# Side-chain replacements in a minibinder against a sarcoplasmic calcium-binding protein

The binder covers a largely helical surface of the target, where aromatic and aliphatic side chains lie among charged residues and adjoining loops. The target is the sarcoplasmic calcium-binding protein (forms I, III and IV) of *Branchiostoma lanceolatum*, and the binder is a three-helix miniprotein of 64 residues.

Target sequence: GLNDFQKQKIKFTFDFFLDYNKDGSIQWEDFEEMIKRYKEVNKGSLSDADYKSMQASLEDEWRDLKGRADINKDDVVSWEEYLAMWEKTIATCKSVADLPAWCQNRIPFLFKGMDVSGDGIVDLEEFQNYCKNFQLQCADVPAVYNVITDGGKVTFDLNRYKELYYRLLTSPAADAGNTLMGQKP

Starting binder sequence: MTAKEVKDLMAEILKTNKKLGPNDPKTKRLLKKLASIDASEYSEEMQRLIRMFFFLYFFYNALR

Folding the sequences together gives this model.
Amino acid sequence: GLNDFQKQKIKFTFDFFLDYNKDGSIQWEDFEEMIKRYKEVNKGSLSDADYKSMQASLEDEWRDLKGRADINKDDVVSWEEYLAMWEKTIATCKSVADLPAWCQNRIPFLFKGMDVSGDGIVDLEEFQNYCKNFQLQCADVPAVYNVITDGGKVTFDLNRYKELYYRLLTSPAADAGNTLMGQKP
Amino acid sequence: MTAKEVKDLMAEILKTNKKLGPNDPKTKRLLKKLASIDASEYSEEMQRLIRMFFFLYFFYNALR
């Protein structure tokens, strides 16, 4: 089974990336609420066809997540079911490529949400903004960023983000993946 | 900024993205403005909206 540290990291992804309604479970209503709220801030800039395309893609993601996690087939993924899916996945997973499709498909968009400048690199300012947006209690953002970049030896690009995100999801011990929660290992 | 002003900024980003594209300096400048907001100063609902806005914004641009 997973240790308490692994459960904490997996709970972070559940709470911050998936349980939009904050009701303790994941269901299609979370995805619908996301789209609804996005439509509410949009003052007519996007077409109905754009929203239908967005909805179709999120339905595919939900279908994959639900197919892996929804043990009792009630169309609701509880925290317990989400955790059980990860326990099973971690037991066989060797790389980012082994992660569920719904998860792999999210990674580039999560990275782009930090790399707002669009140059393919998350700089210190962008990482600091990420910490603020996720209300991470990071006492020393430059020190955490220094772990991410291995003292300047690597850039915080998509490939590095994939490595960190994989570690966040799968590692049984504190390591560089902690930085995505605003923590040093 | 007020919560209304944050939502107005989101609307402006979407409008500018549609009209000028995601790589236009104005679009990037508006995105940076949204990205630098301290979300902890807002309600939990607004915090979730900001995070999901960035996710869906880039998701939409990938569909284009």

Binder helix 3 supplies most of the interface, lying across target M34, Y38, M54, L58 and F109. Helix 1 runs beside target V41 to S45, while helix 2 reaches target V116. Every structure and every statement about binding here comes from computation, with no experimental measurement behind it. Each mutant is compared with the parent sequence, meaning the best design up to that point.

## A35M

With A35M in helix 2, predicted binding is essentially unchanged. Methionine keeps alanine's contact with target V116, reaches target N129 and forms a backbone hydrogen bond to target N133. Binder K7 and L49 meanwhile lose their contacts, which may offset these gains. The replacement is not kept.

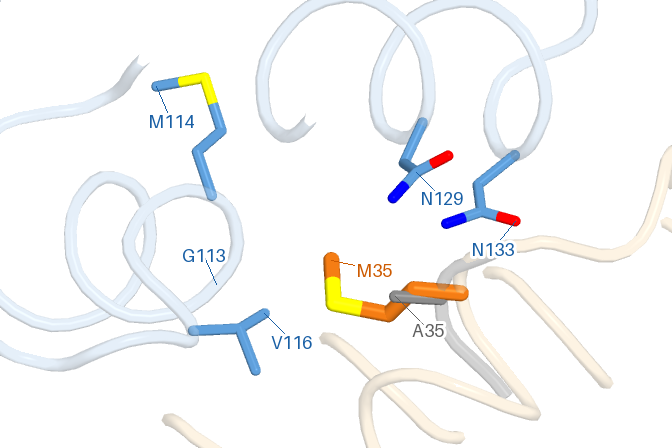
A35M near target V116, N129 and N133, with the old side chain gray, the new one orange and target residues blue. Each close-up shows one of several predicted models, with close polar atoms joined by dashes; the discussion ignores those that don't recur across predictions.

## F59L

F59L in helix 3 is predicted to strengthen binding. Leucine meets the same target residues as phenylalanine, S57, L58 and F109, while binder F55 gains contact with target M34 and binder Y60 loses its hydrogen bond to target D50. The smaller hydrophobic side chain may let the helix settle more closely. This mutant becomes the parent sequence.

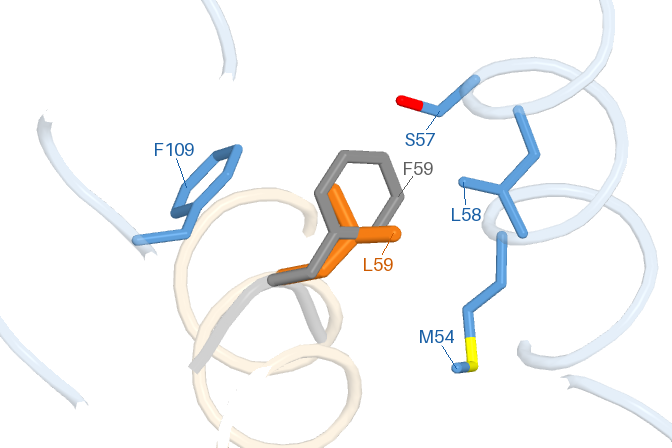
F59L among target M54, S57, L58 and F109.

## A35N, Q47R and L49V

The mutant combining A35N, Q47R and L49V slightly underperforms in silico. N35 preserves alanine's contacts, and R47 adds target N133 while holding target Q135. V49, however, only grazes target R37, against which leucine rests. The shorter side chain could explain the decline, but its effect is not isolated, and all three replacements are dropped.

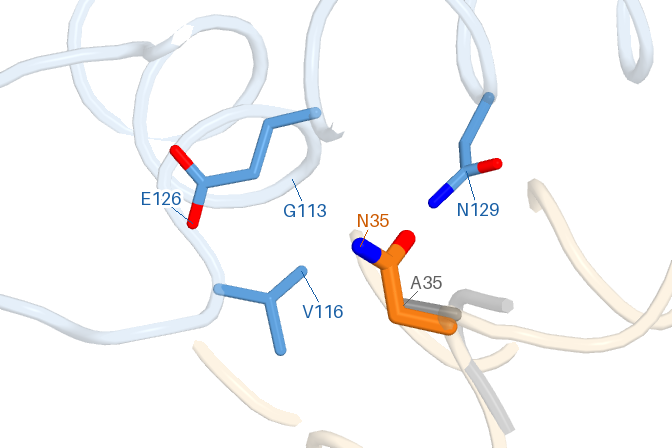
A35N beside target G113, V116, E126 and N129.

## Q47K

Q47K in helix 3 performs about as well as the parent sequence in silico. Lysine still touches target Q135 but lacks glutamine's hydrogen bond to it, and binder R51 also loses hydrogen bonds nearby. This polar network seems able to rearrange at little cost. Q47 stays.

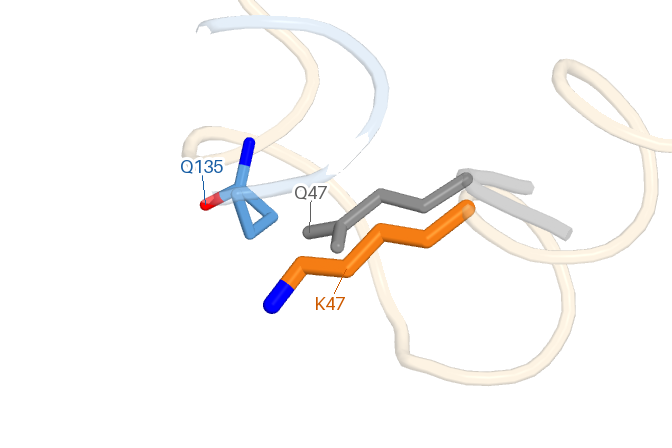
Q47K next to target Q135.

## R48Y

No appreciable change in binding is predicted for R48Y in helix 3. Arginine lies against target Y20 and K22 and donates a hydrogen bond to the Y20 backbone, whereas tyrosine retains only the packing with Y20. New contacts elsewhere, including binder F58 with target F109, may compensate. The parent sequence is retained.

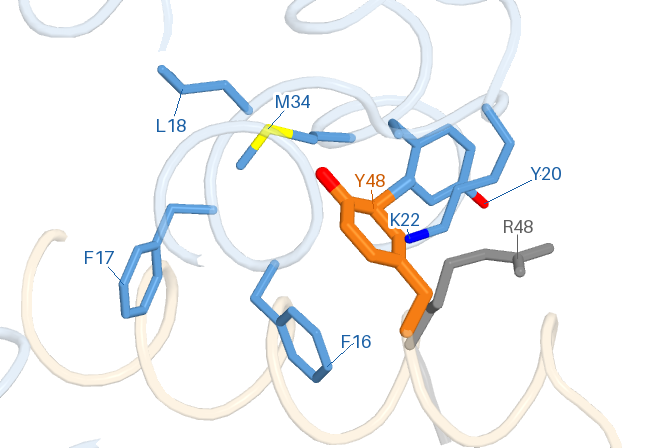
R48Y with target F16, Y20, K22 and M34.

## F55M

The F55M mutant is expected to be a weaker binder. From the middle of helix 3, phenylalanine contacts target M34, R106 and F109; methionine keeps the first two but loses F109. A flexible chain probably substitutes poorly for a rigid ring beside this aromatic partner, and F55 is kept.

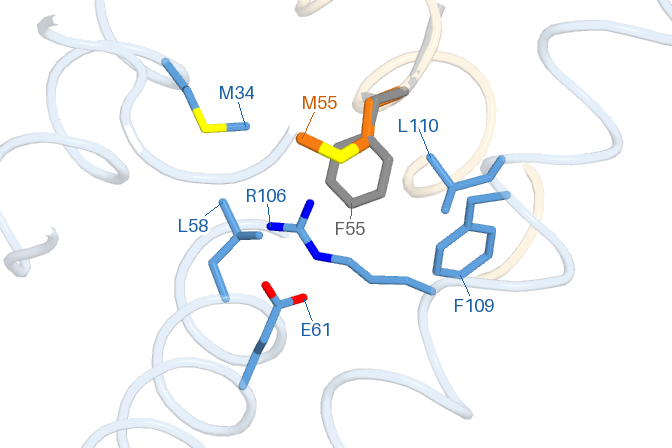
F55M surrounded by target M34, L58, R106 and F109.

## L59Y

L59Y is predicted to weaken binding. Tyrosine holds target L58 and F109, exchanges target S57 for R106, and forms a hydrogen bond to target E61. Since both aromatic residues tried here trail leucine, the site appears to prefer a compact aliphatic group, even over one offering an extra hydrogen bond. L59 remains.

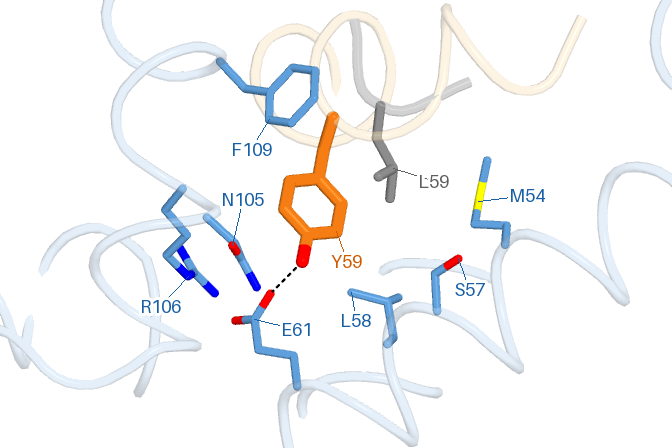
L59Y near target S57, L58, E61, R106 and F109.

## L56M

L56M in helix 3 leaves predicted binding about level. Leucine contacts target M34, Y38 and M54, and the longer methionine extends to target I35 and L58 as well. Elsewhere, binder R48 loses its hydrogen bond to target Y20 and approaches the similarly charged target K22. Wider hydrophobic contact brings no clear net gain, and the mutant is set aside.

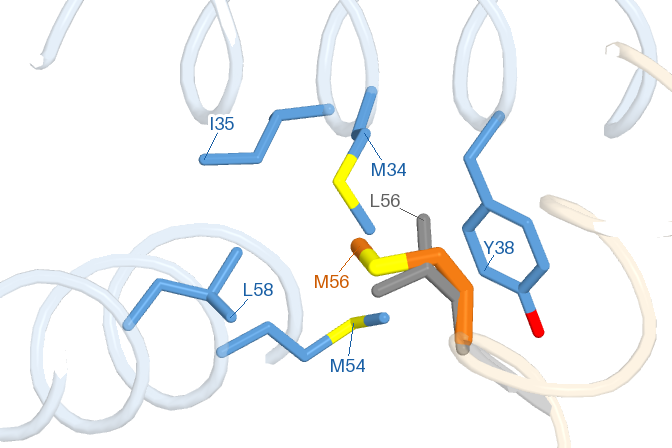
L56M among target M34, I35, Y38, M54 and L58.

## K15A, L56M and L63N

Together, K15A, L56M and L63N roughly match the parent sequence in silico. A15 in helix 1 makes a backbone hydrogen bond to target S45, which lysine scarcely reaches, and M56 again spreads across its hydrophobic site. Near the end of helix 3, N63 trades leucine's packing against target S53, M54 and S57 for a hydrogen bond to S57. Gains and losses may cancel, and the combination is not adopted.

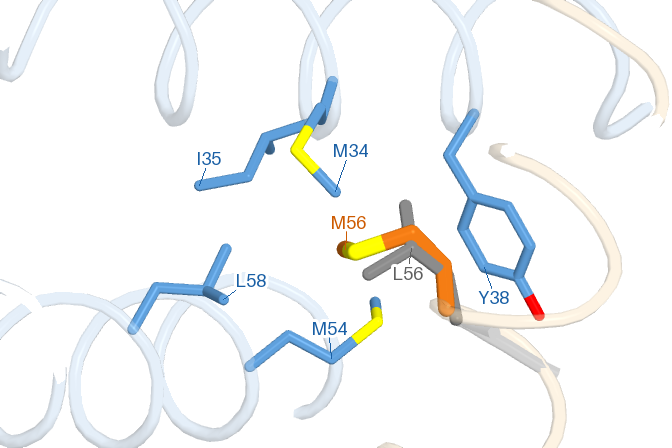
L56M, made alongside K15A and L63N, with target M34, I35, Y38, M54 and L58.

## K15A, E45D and L56M

The mutant carrying K15A, E45D and L56M slightly outperforms the parent sequence in silico. A15 only brushes target S45. In helix 3, the shorter D45 keeps the salt bridge to target R37 without glutamate's packing against it, M56 adds target I35 and L58, and L59 now reaches target M54. L56M alone is neutral and the other replacements are not isolated, so the credit belongs to the combination. All three are carried forward.

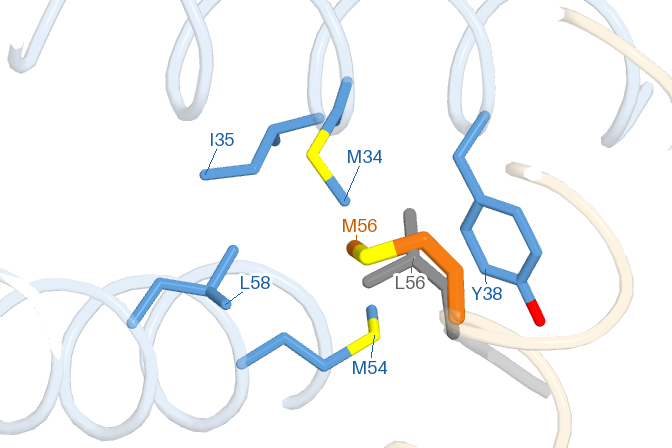
L56M, made alongside K15A and E45D, with target M34, I35, Y38, M54 and L58.

## V6I

V6I in helix 1 is expected to give a slightly stronger binder. Neither valine nor isoleucine contacts the target consistently, so direct interactions do not explain the result. Binder K28 gains contact with target S117, and binder F55 with target L58, perhaps through a small adjustment within the fold. I6 enters the parent sequence.

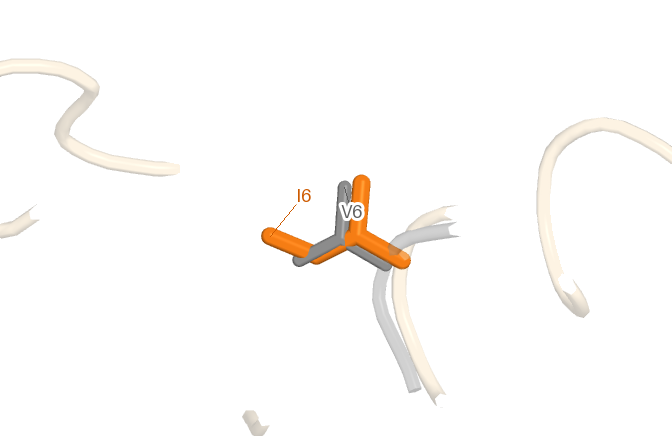
V6I, with no target residue near enough to be drawn.

## L49W

L49W in helix 3 underperforms in silico. Tryptophan keeps leucine's contacts with target R37 and V41 and adds target Y38, but binder M10, A11 and A15 lose their interactions with target V41, K43 and S45, respectively. The bulky ring plausibly disturbs the seating of helix 1. Leucine is retained.

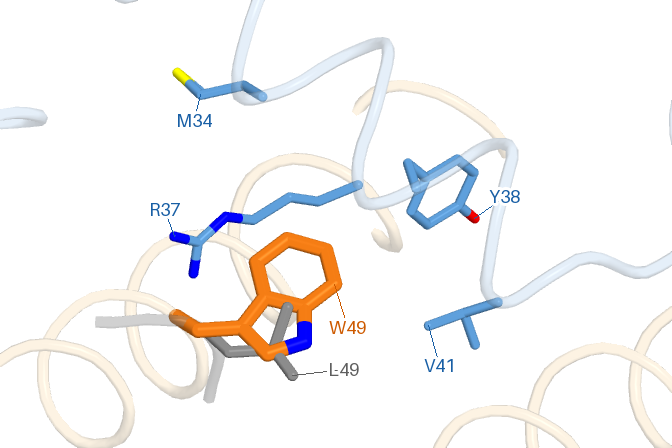
L49W beside target M34, R37, Y38 and V41.

## F55D

Weaker binding is predicted for F55D. Aspartate forms a salt bridge with target R106 and a hydrogen bond with target Y20, but gives up the ring's packing against target M34, L58, R106 and F109. The polar bonds probably cannot repay that loss and the cost of removing water from a charge in largely nonpolar surroundings. The mutant is discarded.

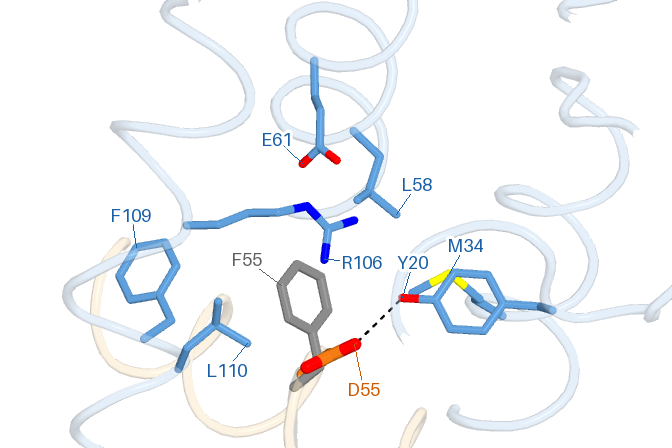
F55D with target Y20, M34, L58, R106 and F109.

## K18A, D45E and L63K

Combining K18A, D45E and L63K is predicted to weaken binding. A18 cannot form lysine's salt bridge from helix 1 to target D50, whereas E45 preserves the bridge to target R37. K63 merely skims target S53 and S57, while leucine sits against both and against target M54. Either loss could matter, and this mutant cannot separate them. The parent sequence stands.

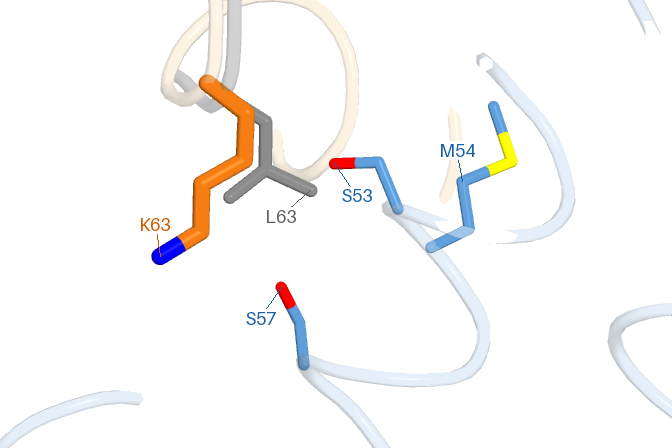
L63K near target S53, M54 and S57.

## F55W

F55W underperforms the parent sequence in silico. Tryptophan keeps all of phenylalanine's partners and adds target Y20 and E61, yet binder K18 loses its salt bridge to target D50 and binder L49 loses target V41. Accommodating the larger ring may shift the binder unfavorably. With methionine and aspartate also falling short, the site seems selective for both shape and hydrophobicity, and F55 stays.

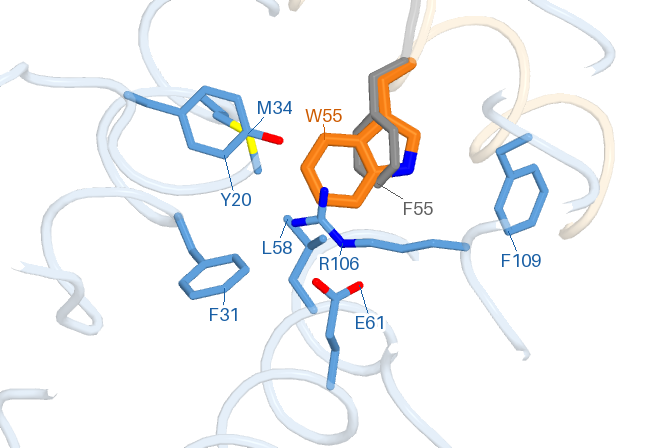
F55W among target Y20, M34, L58, E61, R106 and F109.

## R51N

The R51N mutant is expected to be a weaker binder. At this helix 3 position, asparagine keeps the hydrogen bond to the backbone of target N133 and the contact with target F134, and removes a positive charge near target K22. These local contacts do not explain the decline, although the lost salt bridge between binder K18 and target D50 may contribute. R51 is kept.

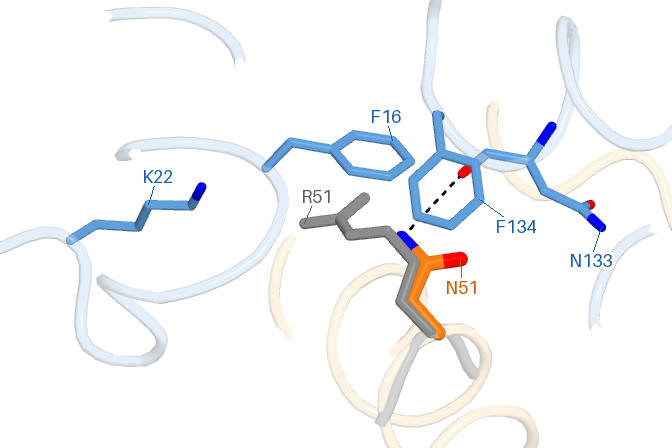
R51N with target F16, K22, N133 and F134.

## The final design and what the target favors

The best design carries V6I, K15A, E45D, L56M and F59L. It far outperforms the starting binder in silico, and its interface is predicted with confidence.

Final binder sequence: MTAKEIKDLMAEILATNKKLGPNDPKTKRLLKKLASIDASEYSEDMQRLIRMFFFMYFLYNALR

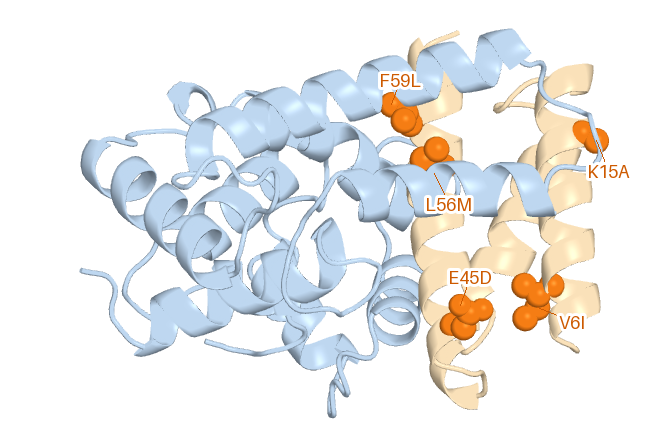
The final complex, with the target pale blue, the binder pale orange and side chains that differ from the start as orange spheres.

The predictions favor a closely fitted hydrophobic face on binder helix 3, set against target M34, Y38, M54, L58 and F109. Among the residues tried, binder position 55 prefers phenylalanine and position 59 prefers leucine, while position 56 accepts leucine or methionine. Leucine also suits position 49, beside target R37 and V41. Binder M52, F53, F58 and Y60 complete this face but are untested, and L63 is varied only in combinations.

Around this core, the favored design places an acidic residue at binder position 45 opposite target R37, lysine at 18 opposite target D50, and arginine at 51 beside target N133 and F134. Binder positions 35, 47 and 48 tolerate the single replacements tried, and isoleucine at 6 helps slightly without steady target contact. The predictions argue against aromatic rings at 59, tryptophan at 49 or 55, methionine or aspartate at 55, and asparagine at 51. Added contacts or hydrogen bonds alone are a poor guide on this surface, where a side chain appears to help most when it fits without unsettling the rest of the interface.